# Tuning an antibody Fv against an FHA domain-containing protein

The target is an FHA domain-containing protein from a Verrucomicrobiales bacterium.

Target sequence: MFFLCIYKGKERMIEVERRQIIIGRPSSSLGHPDLNLQPDKNVSRRHARIFLKDGCYWIEDLGSRLGVLVNGLRVKDPRRVTFGDRILIGRTEVRMVSTELQK

Starting Fv, numbered sequentially along each chain: VH: QVQLVQSGAEVKKPGSSVKVSCRASGGTFSDYAFSWVRQAPGQGLEWMGGIDLEYGTTHYAQKFQGRVTITADASTSTAYMELSSLRSEDTAVYYCARGGADYYTENRRGASSLSYWGQGTLVTVSS VL: AIRMTQSPSSVSASVGDRVTITCRASQSIKIFVAWYQQKPGKAPKLLIYSARLLKSGVPSRFSGSGSGTDFTLTISSLQPEDFATYYCQQAFSYPITFGPGTKVDIK

Here is the predicted structure of the unmutated complex.
Amino acid sequence: MFFLCIYKGKERMIEVERRQIIIGRPSSSLGHPDLNLQPDKNVSRRHARIFLKDGCYWIEDLGSRLGVLVNGLRVKDPRRVTFGDRILIGRTEVRMVSTELQK
Amino acid sequence: QVQLVQSGAEVKKPGSSVKVSCRASGGTFSDYAFSWVRQAPGQGLEWMGGIDLEYGTTHYAQKFQGRVTITADASTSTAYMELSSLRSEDTAVYYCARGGADYYTENRRGASSLSYWGQGTLVTVSS
Amino acid sequence: AIRMTQSPSSVSASVGDRVTITCRASQSIKIFVAWYQQKPGKAPKLLIYSARLLKSGVPSRFSGSGSGTDFTLTISSLQPEDFATYYCQQAFSYPITFGPGTKVDIK
């Protein structure tokens, strides 16, 4: 799974190879998240997770301080998320990028 | 707005050196990578090397190893490429380009696509 | 170094045609291909990165696809301003390498 992460105008394409992806910032007590959004200090240490369920990707807010937005709408309960959706975590925009051939 | 402005055209004799500058504006200079790409008349694009300022690394194409030196000066937001021992086949337009790493894993950094380009600098090598 | 090839080397086309350009890498580059447009006397312009992501300001008639070793750039309906040379580039690893280019000419 590839994630395009945009923070203060800088783009990063981050590869994460897990079925469940914890999104956050590192901490000494909790270790590293699967998707590390440092240097964004507005991201909670365990902010959100993306997981595969029934062939679909879902996103869940893990009790973050600032919440999770998908296409400008706040996530209150786990909801579906797909390639191209704009996910806001802290001040970082995150998009899932497909690894499969598309037409 | 991102802008890369290169130094002007140069005419050089064989055996000499050339140093081309590339002044960047827009964004934080040290967050990016800068590449140098040349194009001989009627030919394709040839990557020469680059400097990744975020990670402090420099890479060169094997063809230019030993003849090219790529540097940067953060105080002036300027990248430089110096090519030594010039030959007539070095006659080309030299471009600077800015990118960032497109590909990250926990243990590896990839190369980059080149999002912004300078206007090009014609270097003519003739006797 | 990862070799990049392109096909065709040139194509003659009319305004409104669908144009497809292919690029092949000598080893897997996953999705890390970029596509550039270059007009005579001008610097190249990034169109697409990471196989399918459009650079801001690029018209939606441009699209990219592929993963692994085989990639395509498609112009769904050719416009007069699209006559140019197109290059692919692998962004997977240093050294950066380009394809040899595909010239799209007016028929």

All structures and effects on binding described here come from computed models of the complex, not from measurements.

## The CDR-H3 tyrosines and surrounding contacts

Trial 1 makes the swap VH Y104Q. This CDR-H3 tyrosine lies against target R12 and I14, while its backbone hydrogen-bonds to those of target M13 and E15. The variant comes out behind the starting design in the prediction. Its placement is uncertain, but glutamine probably cannot replace the ring's broad surface.

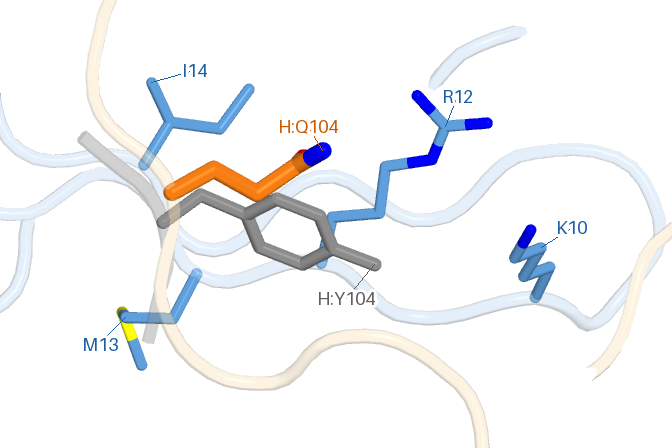
VH Y104Q, with the old side chain gray, the new one orange, and target K10, R12, M13 and I14 blue. These views use one predicted model apiece and draw its polar contacts as dashes; the discussion ignores those that don't recur across predictions.

Trial 2 combines VH E54W/VL R52L. The glutamate forms a salt bridge with target K10, and the arginine hydrogen-bonds to the backbone of target S98. The prediction puts the pair far behind the parent sequence, the best design so far, and yields no dependable binding geometry. Losing either polar contact could be responsible.

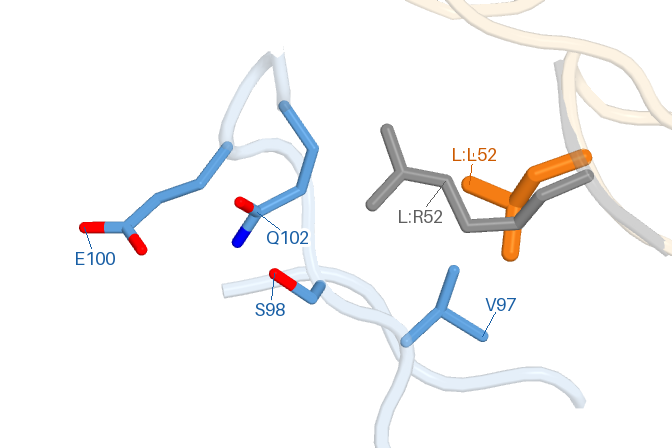
VL R52L beside target V97, S98, E100 and Q102.

Trial 3, VH Y104N/VL R52H, changes the ring against target R12 and I14 and the arginine bonded to target S98. It comes out far behind, with no reliable predicted placement. Both replacements are shorter and may not reach the old partners.

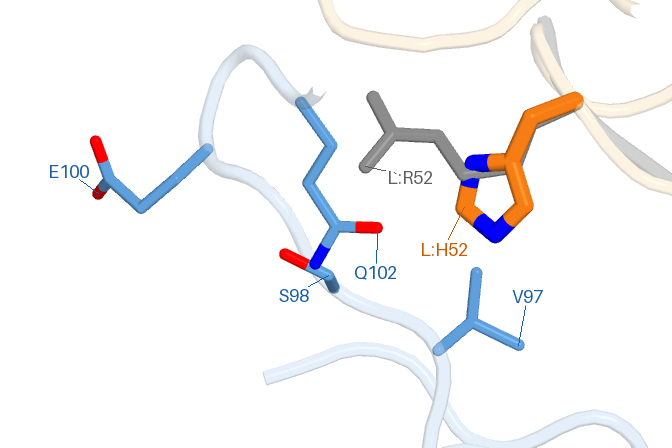
VL R52H, laid onto the earlier design's pose, with target V97, S98, E100 and Q102.

Trial 4 introduces VH D102L/VH Y104F/VL K30Y. The aspartate grazes target M13, the tyrosine covers target R12 and I14, and the lysine touches target F2 and forms a salt bridge with target E15. The variant falls far behind in the prediction, its geometry unresolved. Removing the salt bridge is one plausible cost, but the swaps cannot be judged separately.

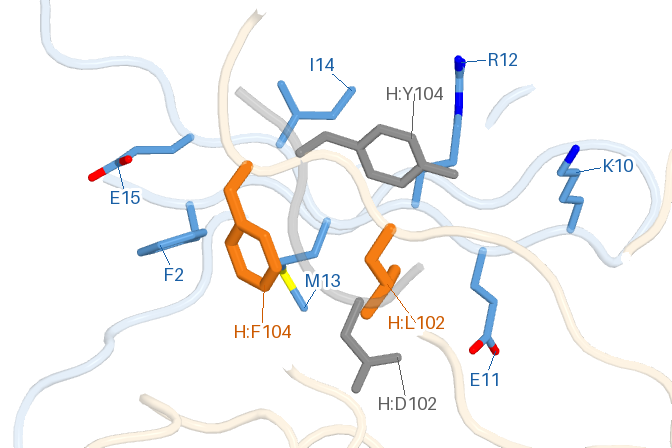
VH D102L/VH Y104F with target F2, K10, E11, R12, M13, I14 and E15.

Trial 5, VL Y49I, alters a framework tyrosine that rests against target E11 and hydrogen-bonds to it. In the prediction, this comes out far behind. The new contacts are uncertain, though isoleucine's shorter reach and lack of a hydroxyl suggest a reason.

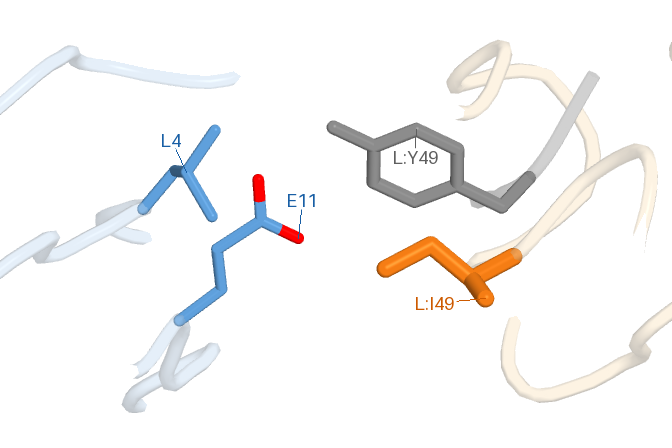
VL Y49I near target L4 and E11.

Trial 6 makes VL I31F in CDR-L1, where isoleucine nestles against target F2 and T99. The swap lands far behind in the prediction. No trustworthy arrangement emerges, perhaps because the rigid ring is too large for this space.

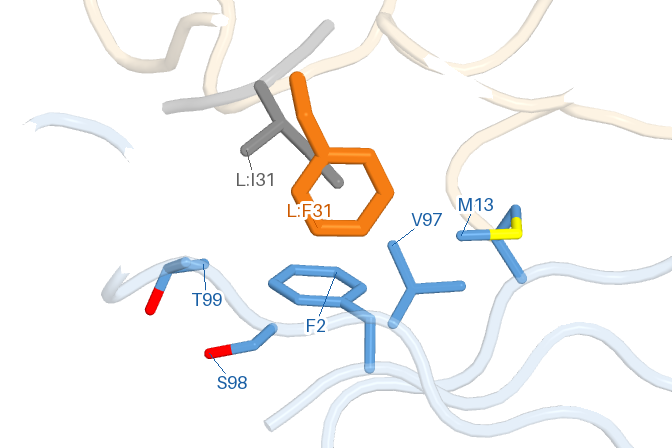
VL I31F among target F2, M13, V97, S98 and T99.

Trial 7, VH Y103F, removes the hydroxyl from a tyrosine that contacts target F2 and E15 and hydrogen-bonds to the latter. It comes out about level in the prediction, and the parent sequence stays. The new ring rests on target M13 instead, while VL Y49 loses its packing against target E11. The hydroxyl appears dispensable, possibly because the new nonpolar contact compensates.

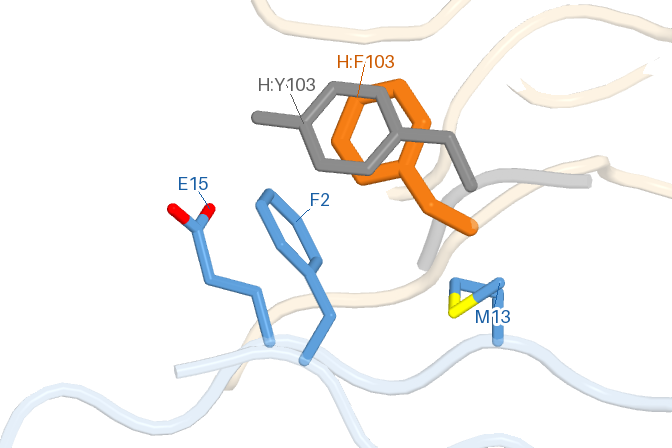
VH Y103F with target F2, M13 and E15.

Trial 8, VH Y103L/VL S50Q, replaces the same tyrosine and a serine that skims target M13. The prediction leaves it far behind, without a settled binding mode. VH position 103 may need a ring, or the longer glutamine may crowd the interface.

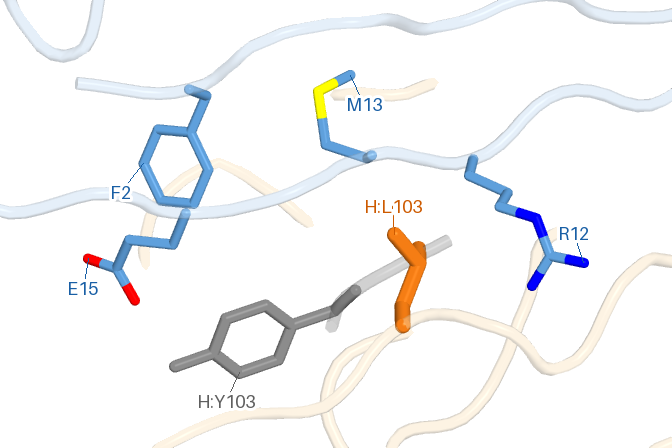
VH Y103L, laid onto the earlier design's pose, with target F2, R12, M13 and E15.

Trial 9 makes VH Y32N/VH Y55L/VH Y104V. The first tyrosine brushes target K10, the second has no consistent partner, and the third covers target R12 and I14. The combination comes out far behind in the prediction and cannot be placed reliably. Loss of the VH Y104 ring probably contributes, as in trial 1.

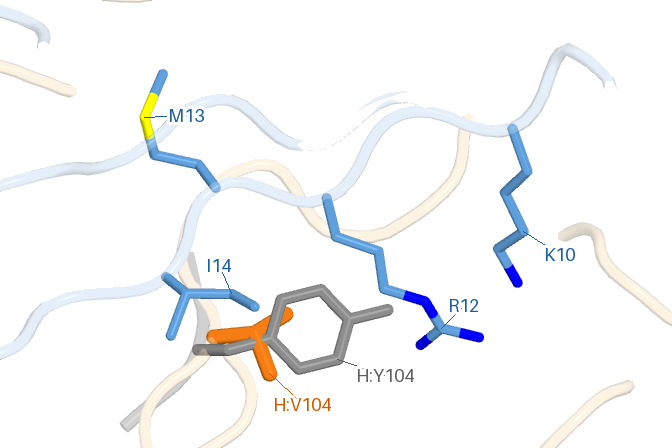
VH Y104V, laid onto the earlier design's pose, with target K10, R12, M13 and I14.

Trial 10, VH D31E/VL I31N, changes an aspartate whose backbone bonds to target K10 and the isoleucine against target F2 and T99. It finishes far behind in the prediction, with its contacts undetermined. Polar asparagine may be a poor neighbor for the target's phenyl ring, although the glutamate could also matter.

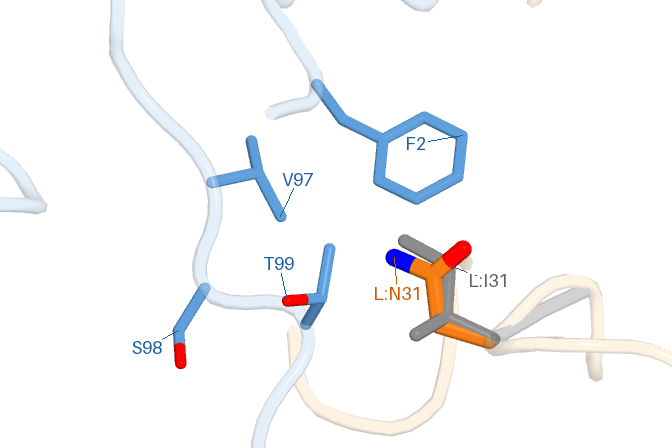
VL I31N, laid onto the earlier design's pose, with target F2, V97, S98 and T99.

Trial 11, VH Y104N/VL R52K, revisits the tyrosine over target R12 and I14 and the arginine bonded to target S98. The variant comes out far behind, with no clear predicted orientation. Retaining a positive charge at VL position 52 apparently does not rescue the combination.

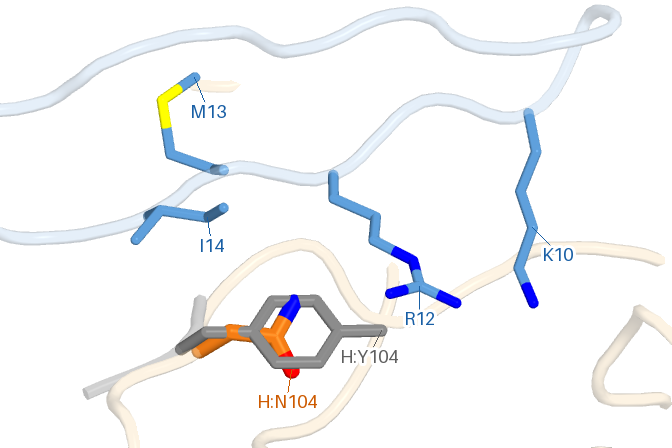
VH Y104N beside target K10, R12, M13 and I14.

## Along the target strand from K10 to E15

Trial 12 makes VH A101V, enlarging a CDR-H3 alanine that only brushes target E11 and R12. It comes out far ahead in the prediction and becomes the parent sequence.

Valine sits against target E11, and neighboring VH D102 gains a salt bridge to target K10 and a backbone hydrogen bond with target E11. VH Y103 settles on target M13, giving up its packing with target F2 and its hydrogen bond to target E15, while VL F32 leaves target M13. Beta-branched valine favors an extended backbone, so it may help align the loop with the target strand.

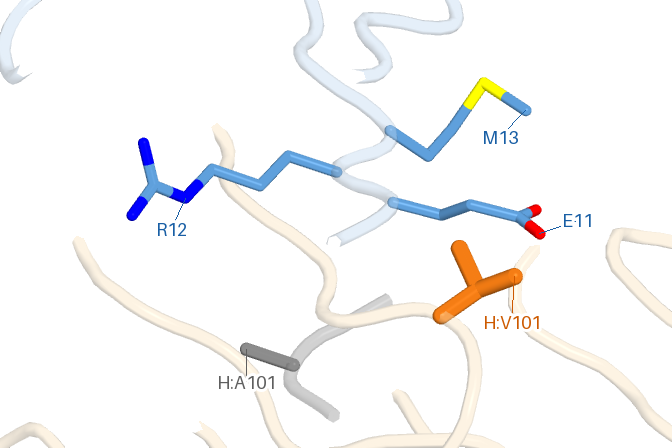
VH A101V with target E11, R12 and M13, the old binder laid onto the new pose.

Trial 13 combines VH D102E/VH E106G/VH G110L. The aspartate now has a salt bridge to target K10 and backbone bonds with target E11 and M13. VH E106 grazes target E15, and VH G110 has no persistent contact. The variant comes out ahead in the prediction, and all three swaps enter the parent sequence.

VH E102 preserves the aspartate's interactions and also reaches target R12. VH G106 pairs with the backbone of target E15, while VH L110 finds no steady partner. VH V101 adds contact with target R12 and M13, and VH N107 hydrogen-bonds to target N36. Packing is lost between VH Y32 and target K10, and between VL K30 and target F2. Longer backbone pairing could explain the gain, but no swap is isolated.

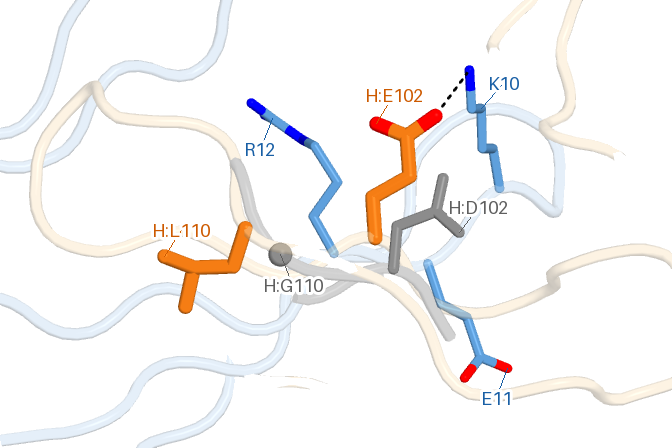
VH D102E/VH G110L with target K10, E11 and R12.

Trial 14 makes VH D31T/VH G100R/VL S50Q. The aspartate's backbone bonds to target K10, while the glycine and serine lightly touch target E11 and M13, respectively. The prediction places this far behind the parent sequence.

Threonine keeps the backbone bond and leans on target K10, arginine forms a salt bridge with target E11, and glutamine meets target M13. However, VH V101 loses target M13 and VH E102 loses target R12. The added bulk may disturb CDR-H3, although the contacts alone do not explain so large a drop.

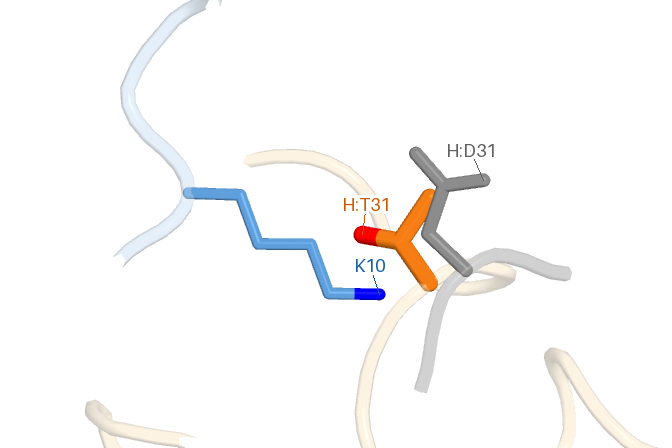
VH D31T beside target K10.

## CDR-H3 near target E15

Trial 15, VH T105I/VH S113T, replaces a threonine resting on target E15 and a serine with no regular target contact. It comes out ahead in the prediction and becomes the parent sequence. Isoleucine only skims target E15, and VH T113 has no steady partner. VH V101 loses its packing with target R12 and M13, as does VH E102 with target R12. These contacts do not explain the gain, which might reflect loop shape.

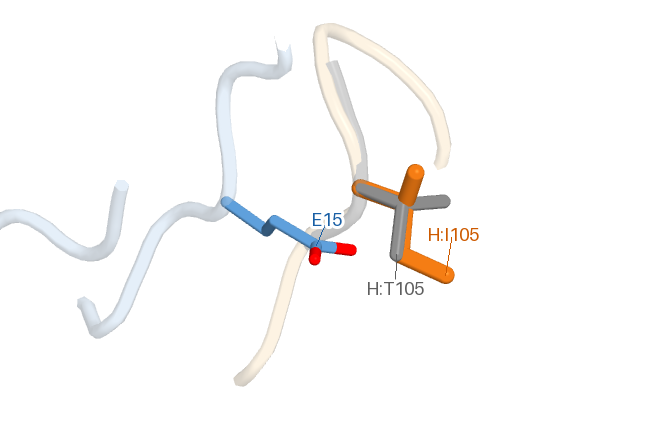
VH T105I beside target E15.

Trial 16, VH G106L, adds a side chain to the glycine paired with the backbone of target E15. The variant comes out behind in the prediction and is set aside. Leucine retains that bond and touches target V16, and VL K30 gains a salt bridge with target E17. Since contacts are added, the cost may lie in losing glycine's backbone freedom.

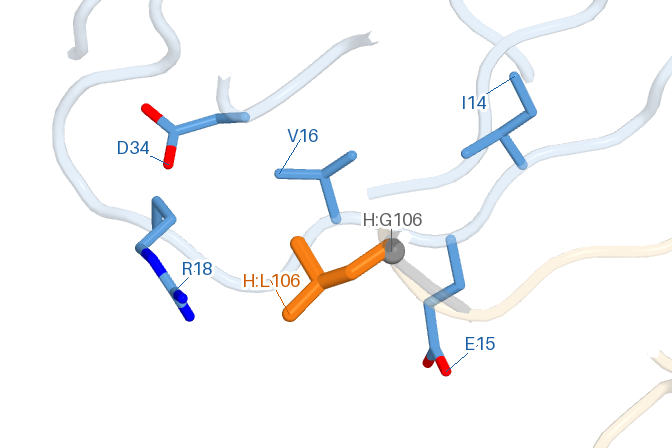
VH G106L with target I14, E15, V16, R18 and D34.

## The interface as a whole

The best design is that of trial 15, which comes out far ahead of the start in the prediction and has a confidently modelled interface. It carries VH A101V/D102E/T105I/E106G/G110L/S113T, with VL unchanged.

Final sequence: VH: QVQLVQSGAEVKKPGSSVKVSCRASGGTFSDYAFSWVRQAPGQGLEWMGGIDLEYGTTHYAQKFQGRVTITADASTSTAYMELSSLRSEDTAVYYCARGGVEYYIGNRRLASTLSYWGQGTLVTVSS VL: AIRMTQSPSSVSASVGDRVTITCRASQSIKIFVAWYQQKPGKAPKLLIYSARLLKSGVPSRFSGSGSGTDFTLTISSLQPEDFATYYCQQAFSYPITFGPGTKVDIK

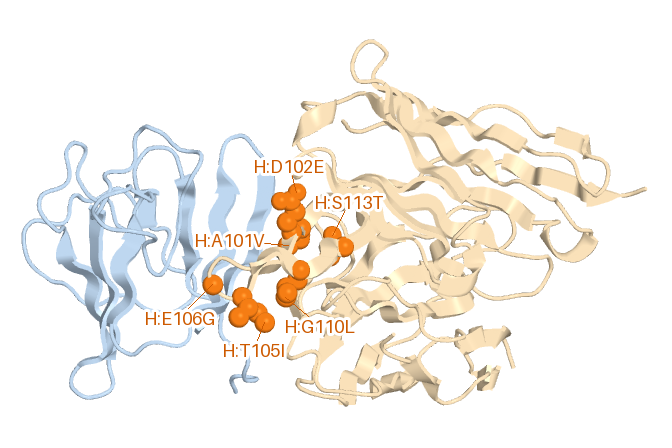
The final complex, with the target pale blue, the binder pale orange and side chains that differ from the start as orange spheres.

The predictions favor a CDR-H3 that runs along the target strand, pairing with the backbone of target E11, M13 and E15 through VH E102, Y104 and G106. Valine at VH position 101 is the only gain traced to a single swap. Acidic side chains at VH positions 54 and 102 suit target K10, which also bonds to the VH D31 backbone. An aromatic ring at VH position 103 suits target M13, tyrosine at VH position 104 covers target R12 and I14, and polar VH N107 reaches target H32 and N36.

On VL, the favored design keeps positive K30 opposite target E15, nonpolar I31 and F32 against target F2, and R52 bonded to target S98.

The predictions disfavor the single swaps VH Y104Q, VH G106L, VL I31F and VL Y49I and, less conclusively, combinations that remove charged contacts or add bulk at VH position 100 and VL position 50. For this target, the loop's fit appears to matter more than extra contacts.